# Interface changes in a nanobody designed against a PadR-domain protein

The starting design was a nanobody (VHH) with no reliably modelled position on its target, a transcription regulator PadR N-terminal domain-containing protein. All complexes described here were computed, and the binding outcomes were predicted from them rather than measured.

Target sequence: MNTQFRKGVIEMCVLALIERKDMYGYEIVQSIAYYTEINEGTVYPILRRLTQEEYFVTYLKESTVGPARKYYHMTEKGKGYLGSLKADWDDFSKMVNEILRGEVVE

Starting nanobody: EVQLVESGGGVVQPGGSLRLSCAASGFTFSSYSMYWYRQAAGIERELIASISKGRIALYVDSVKGRFTISRDNSENTMYLQMNSLRAEDTGLYYCATALDNDDSPPFVWGQGTLVTVSS

Predicted starting complex, target first:
């Protein structure tokens, strides 16, 4: 799979996961790794960039039973960005599927 | 050296107001998110509000509509305006920041300023 195509898709997945609930970095890695081979080296640069663009904000959540963790929360700007990515994906996937299914045109 | 110094705590009656300040030094304040945490006796510190470098604010439900976080990047200072204070707002208020972007950040904490809401 093309590395740039994969990175764009993974970015959308990261946004979609965090839209559902606040998550910490390793939790995000594990959630995606359930579906495809991926590691921290792919996910954390995405988290850093999306946070720098203010699609996420972060906070520390302390715990009496484990380590404190940095959580990611999606901003309204992030929700808008995810919406645009989903629309682009829908358009792209429709085009690809139409070509792959092949309508016979004489 | 990175330092965060809170001020503005005190004793106030229910329904009263306080404004907390957090003076920051030793880092590029405008480049980092800033946080207010609160710790009541016997409880772990809890996030109450945050403000990003772009001034996007996040509040926990228990303080929404009553507390306002803000920042003045020219003065390297973050503020928390607390209105309509309640007894459950009593606690030690910390400002904090994270100086890295990875999963297990070392947070920098202030020493805290005490807020007591008593009738």
């Amino acid at each position: 799979m093309n590395t740039q195509f994969r990175k764009g898709v993974i970015e959308m997945c990261v946004l979609a996961l965090i839209e559902r609930k606040d998550m910490y970095g390793y939790e995000i890695v594990q959630s995606i790794a359930y579906y495809t081979e991926i590691n921290e080296g792919t996910v954390y640069p995405i988290l850093r960039r999306l946070t720098q663009e203010e699609y996420f904000v972060t906070y520390l959540k302390e715990s009496t039973v484990g380590p404190a963790r940095k959580y990611y929360h999606m901003t309204e700007k992030g929700k808008g960005y995810l919406g645009s990515l989903k629309a682009d994906w829908d358009d792209f996937s429709k085009m690809v599927n139409e070509i792959l299914r092949g309508e016979v045109v004489e | 050296e990175v330092q965060l110094v809170e001020s503005g705590g005190g004793v106030v009656q229910p329904g009263g107001s306080l404004r907390l300040s957090c003076a920051a030094s030793g880092f590029t304040f405008s480049s980092y998110s800033m946080y207010w945490y609160r710790q009541a006796a016997g409880i772990e510190r809890e996030l109450i509000a945050s403000i990003s470098k772009g001034r996007i604010a996040l509040y926990v439900d228990s303080v929404k509509g009553r507390f306002t976080i803000s920042r003045d990047n020219s003065e390297n200072t973050m503020y928390l305006q607390m209105n309509s204070l309640r007894a459950e707002d009593t606690g030690l208020y910390y400002c904090a920041t994270a100086l890295d972007n990875d999963d297990s950040p070392p947070f920098v904490w202030g020493q805290g300023t005490l807020v007591t809401v008593s009738s």

Residues are numbered sequentially along each chain, not by an antibody scheme. Each variant was made from, and compared with, the best design up to that point, called the template.

## Y35D and D100Q

Combining Y35D in CDR1 with D100Q in CDR3 weakened the modelled interaction. An aromatic ring became a short acid and an acid became an amide, but neither design was placed well enough to assign contacts.

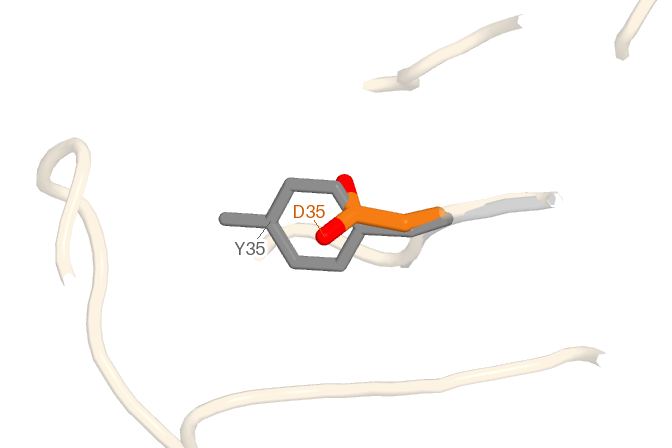
Y35D, with the old binder laid onto the new pose and no target residue in range; close-ups show old side chains in gray, new ones in orange and target residues in blue. Dashes in these pictures mark polar contacts in a single prediction; the text goes by what most predictions agree on, which may be fewer bonds.

## S50D and F107W

S50D in CDR2 and F107W in CDR3 were together disfavored by the calculation. They added a negative charge and a larger ring, and the pose remained too uncertain to explain the loss.

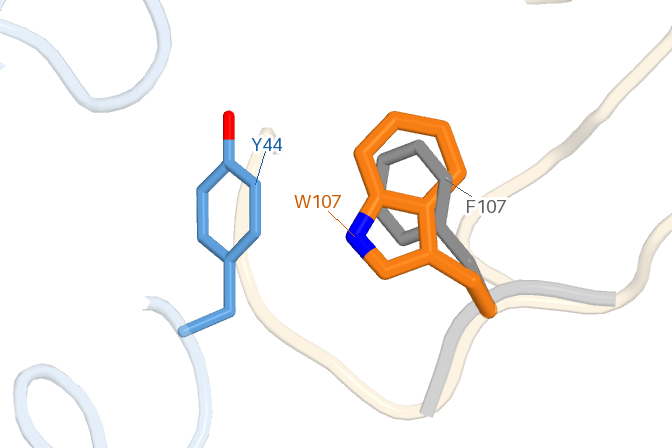
F107W and target Tyr44, with the old binder overlaid on the new pose.

## Y35L

On its own, Y35L had a negative predicted effect. Leucine kept hydrophobic bulk, so the ring or hydroxyl of binder Tyr35 may have mattered, although no dependable contacts were available.

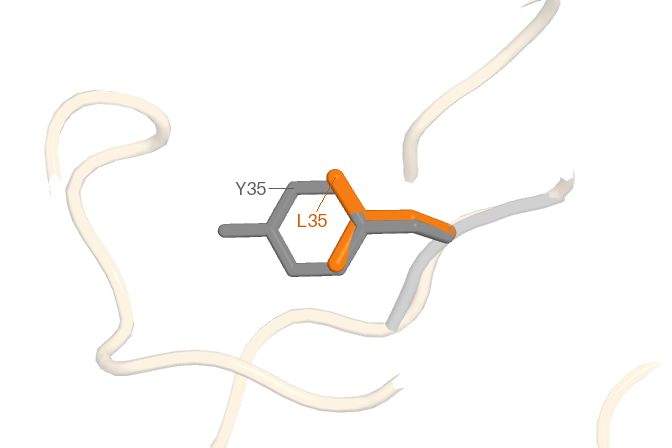
Y35L, with the old binder overlaid on the new pose and no target residue close enough to draw.

## S50H

The modelled interaction got weaker with S50H. The placement was again unsettled, but both larger replacements for binder Ser50 had fared worse, possibly reflecting limited room.

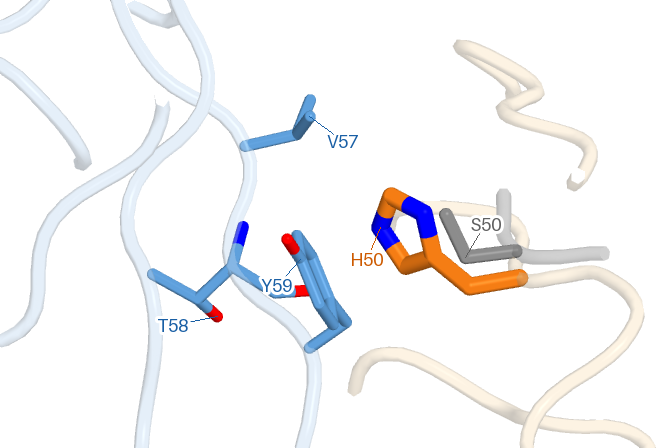
S50H with target Val57, Thr58 and Tyr59.

## D103E and P106D

The CDR3 changes D103E and P106D left the prediction about the same. Lengthening one acid and replacing a rigid proline with another acid did not settle the pose.

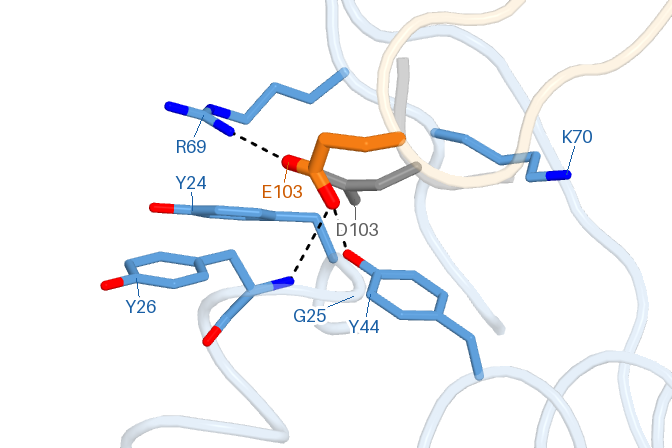
D103E with target residues including Tyr26, Tyr44, Arg69 and Lys70.

## D103A

D103A was essentially neutral in the calculation. This still poorly placed nanobody apparently gained little from its carboxylate at position 103.

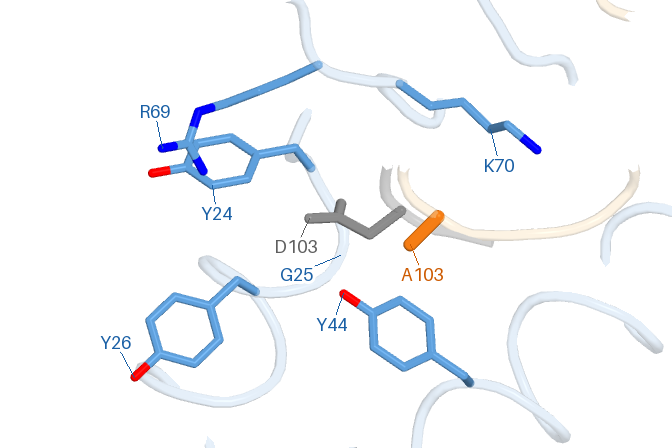
D103A with target residues including Tyr24, Tyr44, Arg69 and Lys70.

## S52K and D103L

With S52K in CDR2 and D103L in CDR3, the predicted effect was negative. The pair added a long basic side chain and removed an acid, but no reliable pose showed why it lost ground. The starting design remained the template.

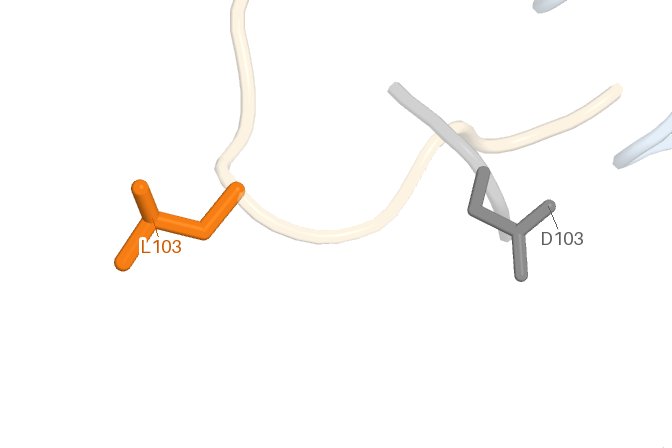
D103L, with the old binder superimposed on the new pose and no target residue in range.

## S33Q and A98D

S33Q in CDR1 and A98D in CDR3 made the modelled interaction much stronger, and this variant became the template. The nanobody now took a defined position on the target's strands. Binder Gln33 hydrogen-bonded to the backbone of target Thr58, and binder Asp98 formed a salt bridge with target Lys70.

Glutamine reaches farther than serine, and aspartate supplies a charge that alanine lacks. The two polar contacts plausibly anchored the pose, although their contributions were not separated.

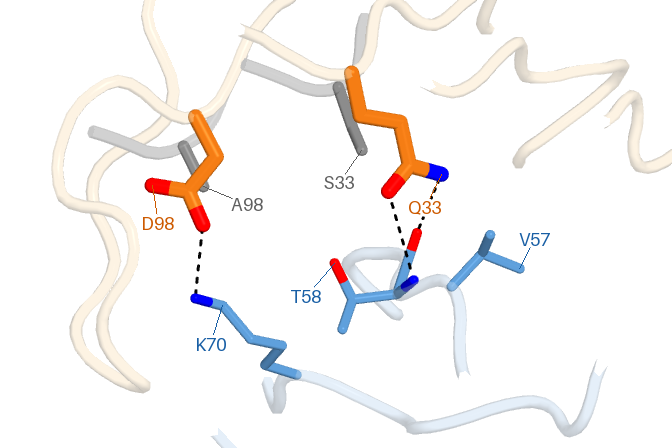
S33Q and A98D with target Val57, Thr58 and Lys70.

## K53Y and D98Y

K53Y in CDR2 together with D98Y in CDR3 was strongly disfavored by the calculation. In the template, binder Lys53 had grazed target Gln52 and Glu54, while binder Asp98 paired with target Lys70. The tyrosines removed two charges complementary to the target, which may explain why the defined pose was lost.

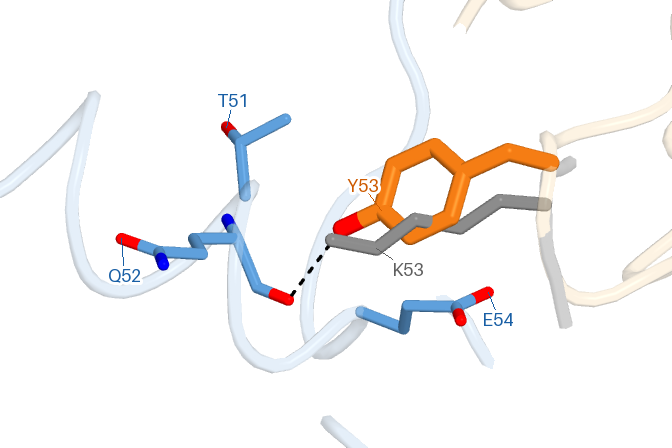
K53Y with target Thr51, Gln52 and Glu54.

## K53D

K53D alone had a large negative predicted effect, and the placement again became uncertain. Although the lysine's contacts had been light, reversing its charge probably set an acid against target Glu54. Light contact was therefore no guarantee that a position would tolerate change.

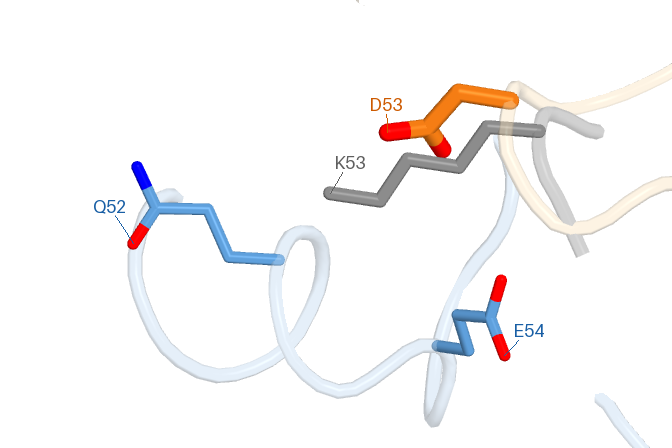
K53D with target Gln52 and Glu54.

## D100S

The modelled interaction was about unchanged by D100S in CDR3, which was not kept. Binder Asp100 had no consistent partner, whereas serine brushed target Lys70. That lysine also gained a backbone-to-backbone hydrogen bond with binder Asp103 and packing from binder Pro105, and binder Arg45 met target Glu62. These additions brought no net predicted benefit.

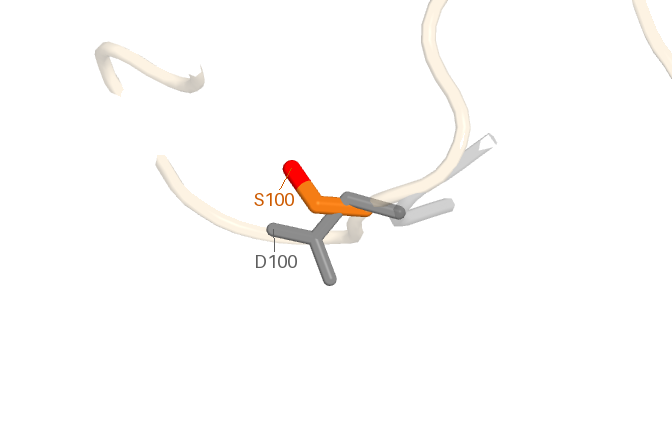
D100S, with no target residue near enough to draw.

## L58Y and N101L

L58Y in CDR2 and N101L in CDR3 greatly weakened the modelled interaction. Binder Leu58 had rested against target Tyr59 and His73; tyrosine kept His73 but exchanged Tyr59 for Val57. Binder Asn101 had lightly touched target Arg48 and Lys70, and leucine retained only the first.

In the framework, binder Glu44 shifted from target Ser63 to Glu62, which also gained a backbone hydrogen bond from binder Arg45. The larger ring may have fitted the strand surface poorly, but this variant did not isolate it.

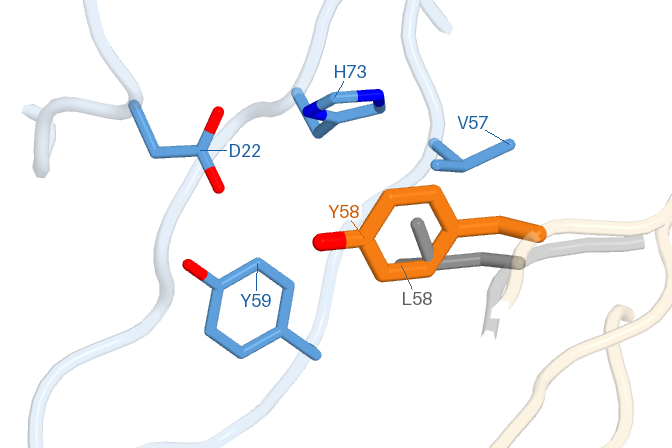
L58Y with target Asp22, Val57, Tyr59 and His73.

## Q33P and L58S

For Q33P with L58S, the predicted effect was strongly negative, and no reliable pose remained. Proline could not supply glutamine's hydrogen bond to target Thr58, and serine offered little surface to target Tyr59 and His73. Either loss could have unsettled the complex.

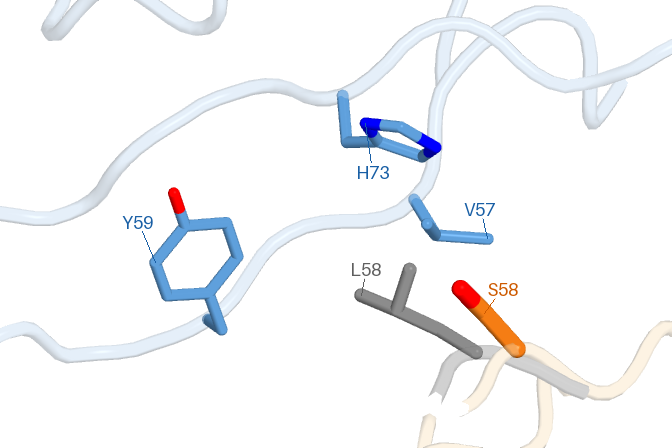
L58S with target Val57, Tyr59 and His73.

## A57I

A57I in CDR2 was favored by the calculation and entered the template. Neither alanine nor isoleucine touched the target consistently, so direct contact did not explain the gain. Neighboring binder Ile56 now lay against target Val57, and binder Glu44 and Arg45 against target Glu62. The branched side chain may have acted indirectly by adjusting CDR2.

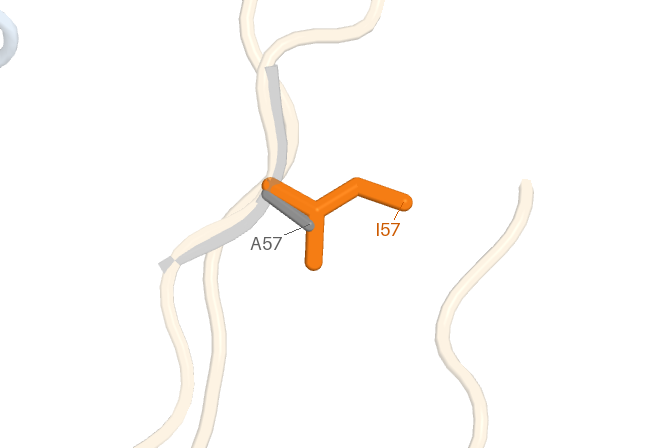
A57I, with no target residue within drawing range.

## N101L and P106N

The CDR3 pair N101L and P106N strengthened the modelled interaction, and both changes were carried forward. Where binder Asn101 had only grazed target Arg48, leucine packed against the helical residues Arg48 and Gln52, probably using the nonpolar stretches of their side chains. Binder position 106 had no persistent contact before or after, and binder Glu44 lost a hydrogen bond to target Thr64.

The new packing was a plausible cause, although P106N could also have helped by freeing the loop. The result also cast suspicion on L58Y in the earlier pairing with N101L.

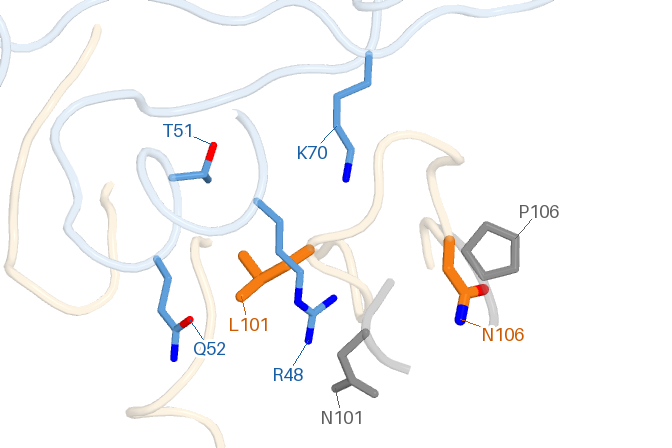
N101L and P106N with target Arg48, Thr51, Gln52 and Lys70, the old binder overlaid on the new pose.

## S52G and F107V

S52G in CDR2 with F107V in CDR3 was disfavored by the calculation. Binder Ser52 had hydrogen-bonded to target Glu54, which glycine only brushed. Valine still met target Leu60, but with a smaller side chain than phenylalanine.

Binder Gln33 also lost its bond to the target Thr58 backbone, and binder Ile56 moved from target Val57 to Lys77. Trimming the two side chains thus appeared to disturb the wider interface.

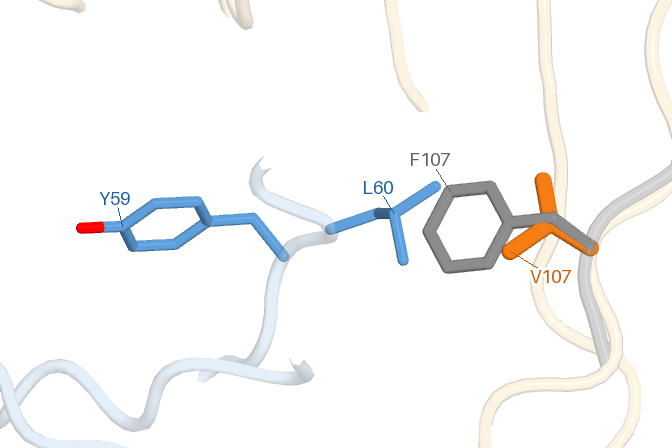
F107V with target Tyr59 and Leu60.

## L101G and D103P

After L101G and D103P in CDR3, the modelled interaction got weaker, so the template was retained. Glycine made a backbone hydrogen bond to target Lys70 but gave up leucine's packing against target Arg48 and Gln52. Proline stayed against target Tyr44 but lacked aspartate's hydrogen bond to target Tyr72, and binder Asp102 lost its backbone bond to Lys70. Lost side-chain contacts or altered loop geometry could have been responsible.

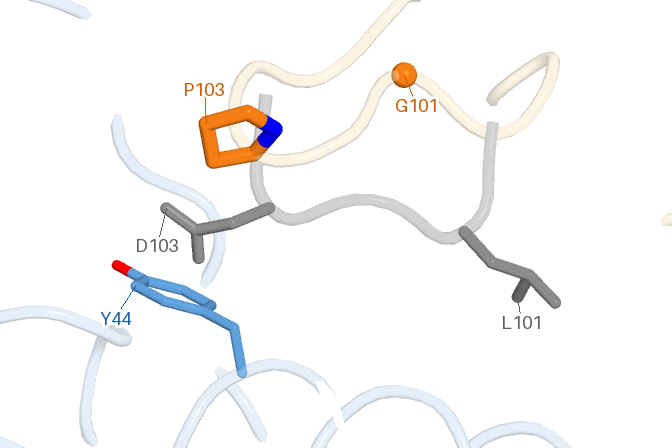
L101G and D103P with target Tyr44, the old binder superimposed on the new pose.

## S33Q, A57I, A98D, N101L and P106N combined

The best design overall carried S33Q, A57I, A98D, N101L and P106N. Its predicted interaction was far stronger than that of the starting design, and its interface was modelled with confidence.

Final nanobody: EVQLVESGGGVVQPGGSLRLSCAASGFTFSSYQMYWYRQAAGIERELIASISKGRIILYVDSVKGRFTISRDNSENTMYLQMNSLRAEDTGLYYCATDLDLDDSPNFVWGQGTLVTVSS

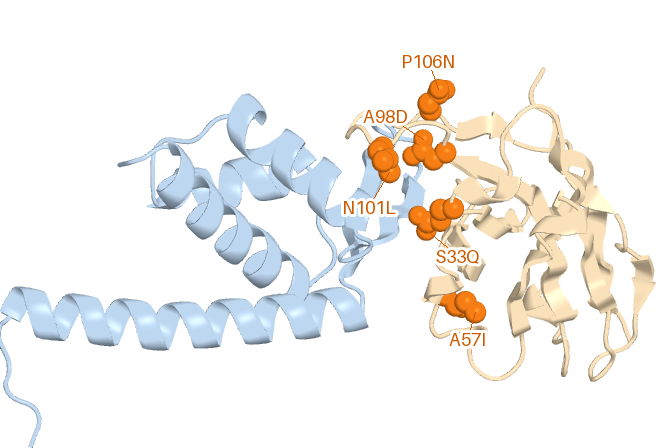
The whole final complex, with the target in pale blue, the binder in pale orange and side chains that differ from the start as orange spheres.

## What the predictions favored at this target

The predictions favored a binder that covered the target strand from Val57 to Leu60 with both hydrogen bonds and nonpolar packing. Binder Gln33, Tyr35 and Tyr37 offered long polar side chains that reached the backbone of target Thr58 and Leu60. Binder Leu47 and Leu58 covered target Tyr59, while binder Pro105, Phe107 and Trp109 gathered around target Leu60. Several of these roles rested on the model alone, since the framework and Pro105 were never varied.

Around this core, the favored design matched the target's charges: acids at binder 98 and 102 faced target Lys70 and Arg48, and bases at binder 53 and 45 faced target Glu54 and Glu62. It also had a small hydroxyl side chain at binder 52 for target Glu54, leucine at binder 101 against the helix, and isoleucine at binder 57, apparently as indirect support.

The clearest change to avoid was an acid at binder 53, with leucine at 35 and histidine at 50 also disfavored individually. Paired changes further argued against losing binder Gln33 or Asp98, replacing Leu58 with a bulkier or smaller residue, trimming Ser52 and Phe107, or placing glycine and proline at 101 and 103.